Binder variants against bacterial peptide deformylase

A glutamate in a loop of bacterial peptide deformylase, flanked by acidic neighbours, drew five residues of the starting binder around it. The target enzyme removes the formyl group from newly made proteins, and the binder was a 77-residue miniprotein. All structures here were computed, as was every judgement of whether a replacement strengthened, weakened or preserved binding; nothing was measured.

Target sequence: MRVIKYGNPILRMKAKRVEKVDHRIRQLVNEMIEIMRDEEGIGLAAPQVAESISLLVVDHSLIEEDGEPSAYLNPEILAAEGESVFEEGCLSIPDVREDVKRPEVISVRYEDIDGNIHEKKVDGLLARVLQHEIDHLNGILFVDRISPVKKKMIQKKLKQIAAEEREAMAQVA

Starting binder: MAERFSKANGRIFMGLDLLQEPDGTLVATDPATGAVLERREADSPSDEEKAAFRRRAFRAYLKRHEALGLPLKVVIQ

Here is the predicted structure of the unmutated complex.
């Protein structure tokens, strides 16, 4: 299982809702957590591993000492307020980093792997990670949220990444 | 010589330097100030011990920057 890169059409699809948490979904969650940690990331969305479903994982151990990697299924942002700026990157867009402005506080609804429904108000780093990963589930990448001037400055790098992804897709096919 | 022990693409840790000293000691420093955030004496630390150290160092980075009102230089992935 590899991380899908910018230019792959799967990253632009709207992910399908997860209707049932079965063995396949549980296995996928475990694989995604492993990849996220191996790549030293804080979050990963299922489209980034070629699965167009509404599933993401977050490594809470980076945020809280007692935290554990966790799955979020069918997450939905219900409300957003405030503003913050974080420098963002993406495992799917290597060697590109830009400041991104997003709401500071969100209310999010999601399901866990046990089928429990949660509704929480979150802020700070967790709110930022969830907004970044939920964008993936809607076919949105962080480079869509930067200024046109900054987008133009990275366009050559984006084209290079996309060319490499097309080559990788051809080798698997 | 001290060696970096984080992946080049492990961008979450770009807000701090993660080095292994010749004796195996792991050190995390804040590159903006040179301050040591975490230090762990070790003799031939495993990859798992290095990964656990990286996570502790990142949490220390977050706490320090929050307490001081400093911006976070982290890459969300």

That glutamate was Glu40. Beside it, the binder's helix lay over the target's Leu62 and Leu125, while the binder's C-terminal tail ran past the target's Phe86 to Leu91. Each variant was built on the current lead, initially the starting design, and compared with it.

R59G greatly reduced predicted binding. Arg59, in the binder's helix, had hydrogen bonded to the backbone of the target's Ser61 and lain along Leu62, Ile63, Glu64 and Glu65. Glycine kept no steady contact. Losing a long, positive side chain beside an acidic loop probably accounted for much of the cost, and glycine also tends to loosen a helix.

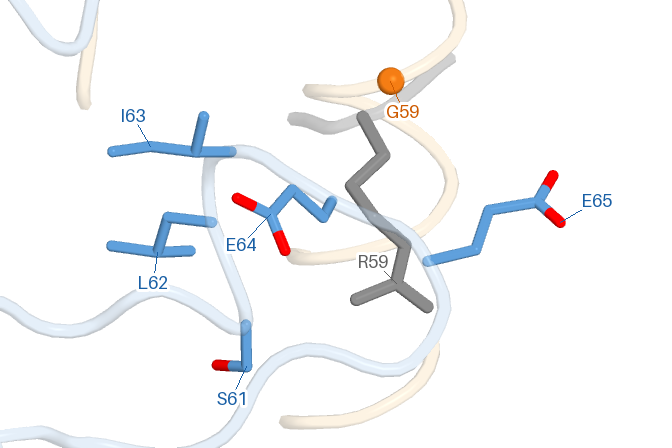
R59G beside target residues Ser61 to Glu65, with the old side chain gray, the new one orange and the target's residues blue. These views use one predicted model apiece and draw its polar contacts as dashes; the text goes by what most predictions agree on, which may be fewer bonds.

With M14A, predicted binding improved. The binder's loop residue Met14 had rested against the target's Arg97, which alanine no longer reached. Elsewhere, the binder's Ile12 gained a backbone hydrogen bond with the target's Glu40, and its Gln77 gained contacts with Gly41 and the Leu91 backbone. Removing the methionine may have let both segments settle closer. This variant became the current lead.

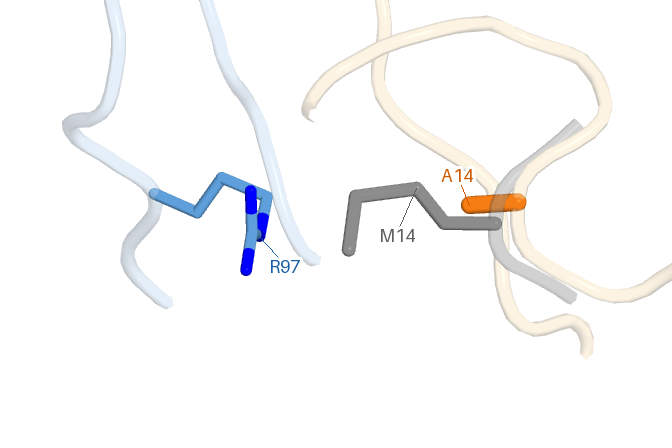
M14A near the target's Arg97.

F13L reduced predicted binding. In the same binder loop, leucine touched the target's Glu40 and Leu62 just as phenylalanine had, but neighbouring Ile12 lost its backbone bond to Glu40 and its packing against Ile42. The broader aromatic ring may have held the loop in position better.

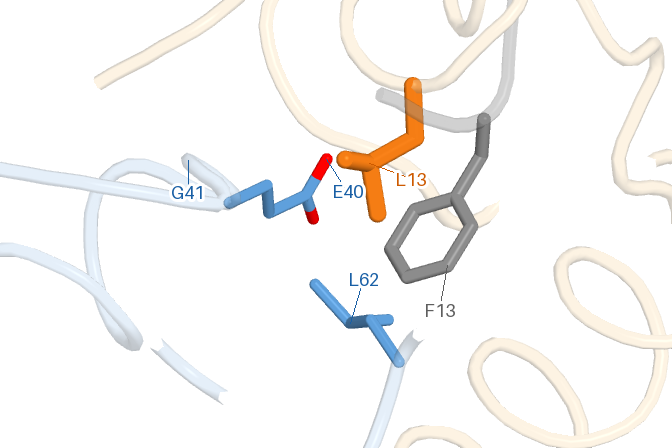
F13L with the target's Glu40, Gly41 and Leu62.

Predicted binding was sharply reduced by R59Y. Of the five target residues reached by the helix arginine, tyrosine retained only Glu64, and the binder's Ser6, Lys7 and Ile12 all lost hydrogen bonds to Glu40. Taken with the glycine result, this suggested that bulk alone could not stand in for arginine's flexible reach and charge.

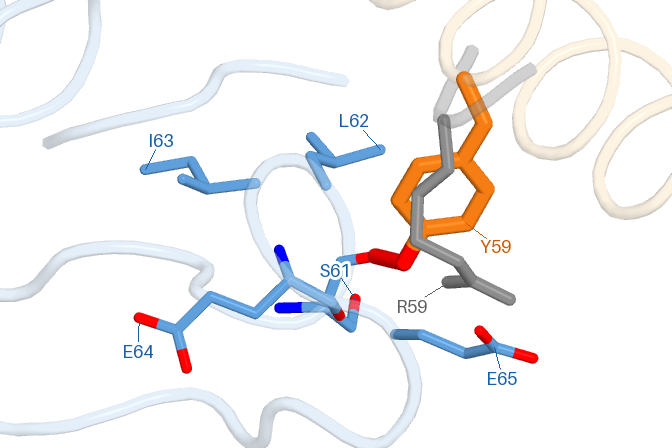
R59Y alongside the target's Ser61 to Glu65.

R54H also reduced predicted binding. From the binder's helix, Arg54 had formed a salt bridge with the target's Glu40; histidine offered only a hydrogen bond. The binder's Arg11 lost its salt bridge to Glu39 as well. A shorter, mostly neutral side chain was probably a poorer match for this acidic patch.

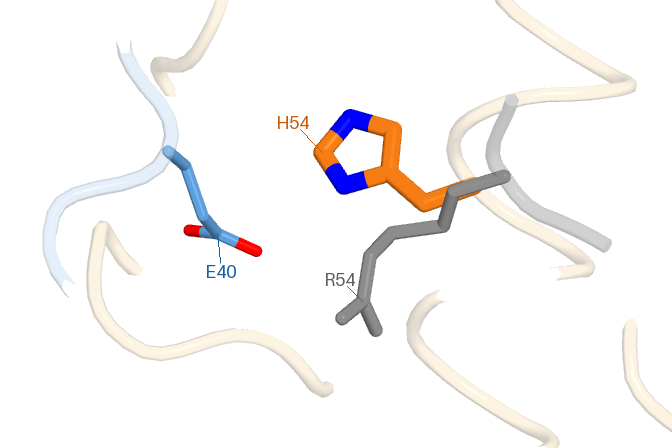
R54H next to the target's Glu40.

For R55L, the reduction in predicted binding was large. The binder's helix residue Arg55 had packed against the target's Arg37 and Leu62, despite sharing a positive charge with the former. Leucine removed that pairing and touched Ser61 and Leu62, but the binder's Arg59 lost its hold on the target's Leu62 and Ile63. A nonpolar side chain at this polar edge may have disturbed how the helix sat.

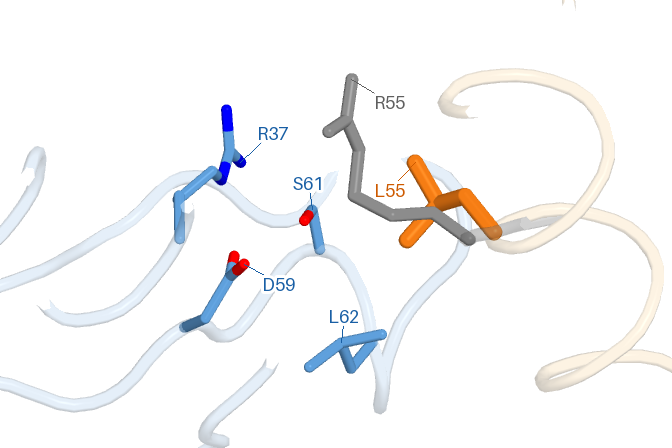
R55L among the target's Arg37, Asp59, Ser61 and Leu62.

R11M left predicted binding reduced. The binder's loop arginine had made both a salt bridge and a hydrogen bond with the target's Glu39. Methionine could make neither and simply lay against Glu40 and Gly41, while three hydrogen bonds from the surrounding loop to Glu40 disappeared. In this lead, the charge seemed to help anchor the loop.

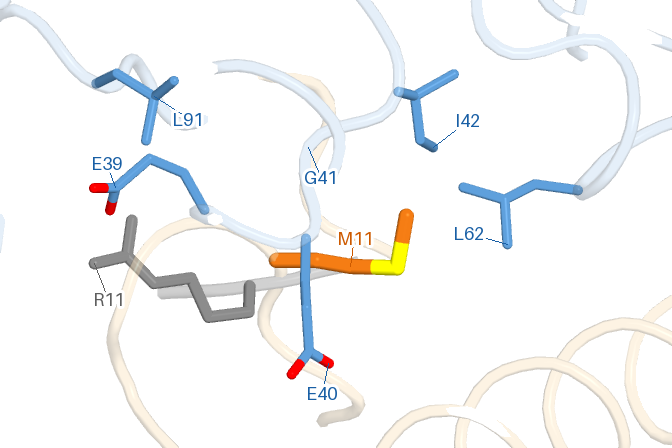
R11M near the target's Glu39, Glu40 and Gly41.

Together, A8F and V75P improved predicted binding. The binder's Ala8 had made no steady contact, whereas Phe8 packed against the target's Glu40 and Arg97 and hydrogen bonded to Glu40 through its backbone. In the tail, Val75 had touched the target's Gly89 and Arg97; Pro75 instead met Ile42, with packing and a backbone hydrogen bond. The binder's Lys73 gained a salt bridge to Glu87, although its Arg11 lost the one to Glu39. An aromatic face against arginine and a stiffer tail were both plausible benefits, but neither replacement was tested alone. Both were carried forward.

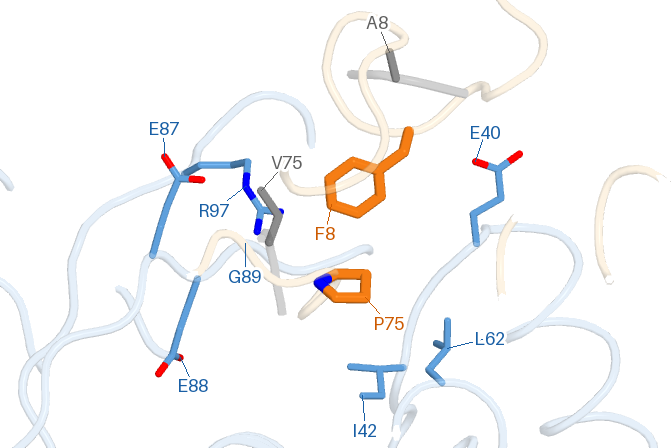
V75P and A8F with target residues including Glu40, Ile42, Gly89 and Arg97.

V36E reduced predicted binding substantially. Neither valine nor glutamate at this binder loop position steadily touched the target, yet the binder's Lys7 lost contact with Glu39, and its Phe8 and Asn9 with Arg97. The effect was presumably indirect, and the contacts did not reveal its cause.

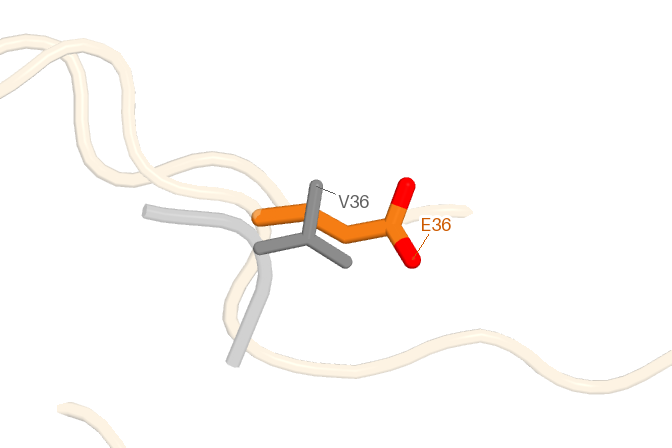
V36E, with no target residue close enough to be drawn.

Predicted binding was essentially unchanged by R55S with V74L. On the binder's helix, serine gave up contact with the target's Arg37 but preserved the hydrogen bond that Arg55 now made to Ser61, and still touched the target's Leu62. In the tail, leucine reproduced valine's packing against Phe86 and Leu125 and its backbone bond to Arg97. Position 55 may have needed polarity more than length, though the two replacements could have offset each other. The current lead was retained.

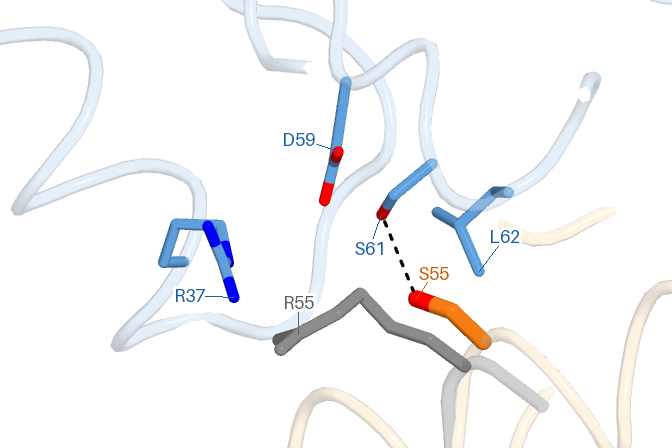
R55S with the target's Arg37, Asp59, Ser61 and Leu62.

P31L improved predicted binding. This binder loop position had no steady target contact before or after, so the interface offered no explanation. Releasing proline's backbone constraint might have helped the binder's own fold. The variant took over as the current lead.

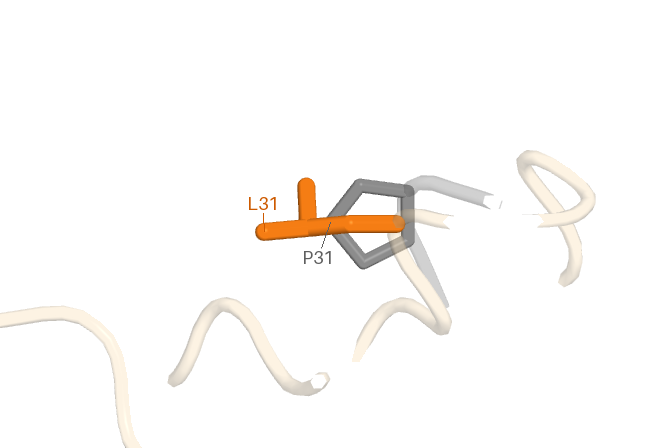
P31L, with no target residue within drawing range.

Combining R54Q with Q77S reduced predicted binding. Glutamine in the binder's helix exchanged the salt bridge with the target's Glu40 for a hydrogen bond, much as histidine had. At the binder's C-terminus, Gln77 had bonded to the target's Glu39 backbone and packed against Cys90 and Leu91; serine instead made backbone bonds with Gly89 and Leu91 and touched His132. The lost charge was a reasonable suspect, but the two effects could not be separated.

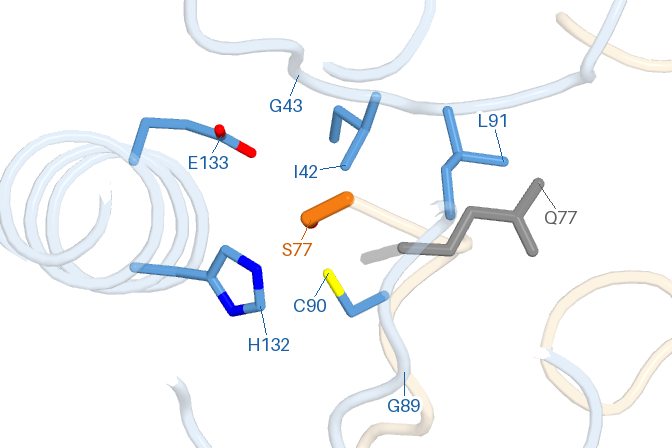
Q77S near the target's Gly89, Cys90, Leu91 and His132.

Q77K brought a large reduction in predicted binding. The binder's terminal lysine made a salt bridge with the target's Glu88, packed against Ile42, Val129 and His132, and formed backbone bonds with Gly89 and Leu91. However, glutamine's bond to Glu39 was gone, and the binder's Lys7, Phe8 and Asn9 each lost a contact. The new arrangement of the tail may have come at the expense of that loop.

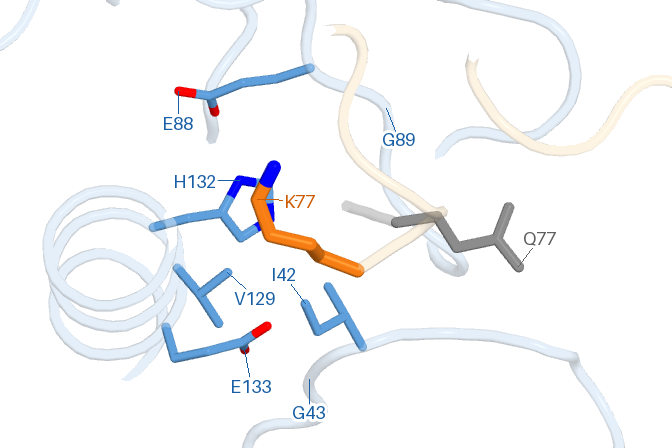
Q77K among the target's Ile42, Glu88, Val129 and His132.

When F58L was paired with Q77N, predicted binding was greatly reduced. Phe58, in the binder's helix, had spanned the target's Leu62 and Leu125, and Gln77 had linked Glu39 with Cys90 and Leu91. The variant could not be placed reliably on the target, so its contacts were unknown and neither replacement could be singled out.

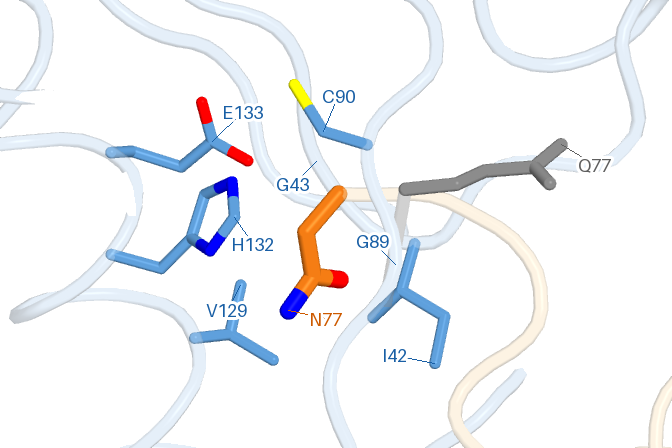
Q77N in an uncertain placement near the target's Ile42, Gly89, Cys90 and His132.

F58L on its own also reduced predicted binding heavily. Leucine still touched the target's Leu62 but no longer reached Leu125, and the binder's Ser6 and Lys7 lost hydrogen bonds to Glu40. The phenyl ring was apparently needed to cover both leucines of this hydrophobic patch.

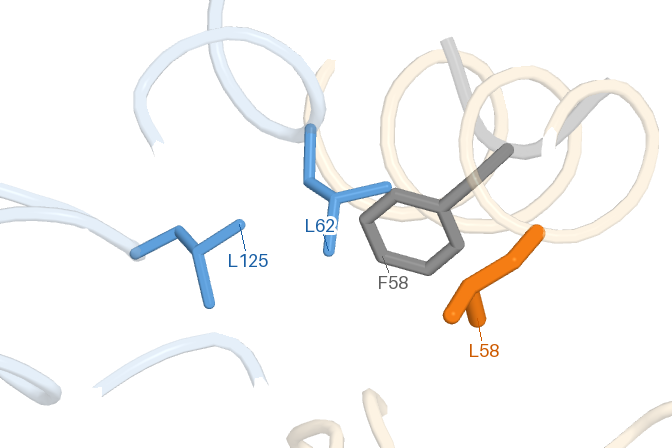
F58L with the target's Leu62 and Leu125.

With F58L and V74M together, predicted binding was again far reduced. Methionine in the binder's tail kept valine's contacts, extended to the target's Arg128 and Val129, and added a backbone bond with Glu87. Leu58 still fell short of Leu125. The extra tail contacts did not rescue the smaller helix residue, and methionine's own effect remained unknown.

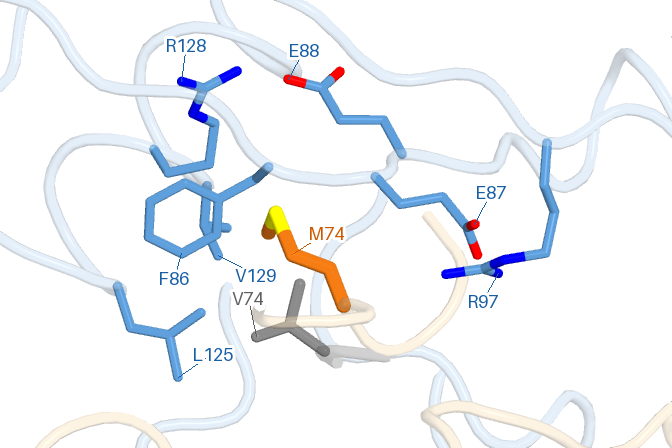
V74M with target residues including Phe86, Glu87, Leu125, Arg128 and Val129.

The best design overall carried A8F, M14A, P31L and V75P. Its predicted binding was greatly improved over the start, and its interface was modelled with confidence.

Final binder: MAERFSKFNGRIFAGLDLLQEPDGTLVATDLATGAVLERREADSPSDEEKAAFRRRAFRAYLKRHEALGLPLKVPIQ

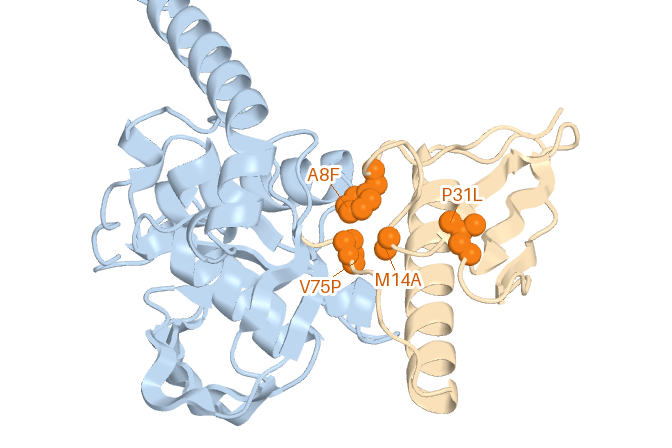
The whole final complex, with the target pale blue, the binder pale orange and the side chains that differ from the start as orange spheres.

The predictions favored a binder that surrounded the target's Glu40, with hydrogen bonds from binder residues 6 to 8, an aromatic ring at 13 and arginine at 54. Along the binder's helix, they favored phenylalanine at 58 across the target's Leu62 and Leu125, arginine at 59 along Ser61 to Glu65, and probably a polar residue at 55. In the tail, the preferred design placed hydrophobic Leu72, Val74 and Ile76 against the target's Phe86, Leu125 and Val129, respectively, and ended in neutral glutamine. Small alanine suited binder position 14, Phe8 and Pro75 were favored as a pair, and Leu31 helped for unexplained reasons.

The predictions argued against shrinking the aromatics at 13 and 58, removing the positive charges at 54 and 59 (or at 11, while it paired with the target's Glu39), and introducing leucine at 55, glutamate at 36 or lysine at 77. Extra tail contacts were no assurance of better predicted binding when the grip around the target's Glu40 loosened.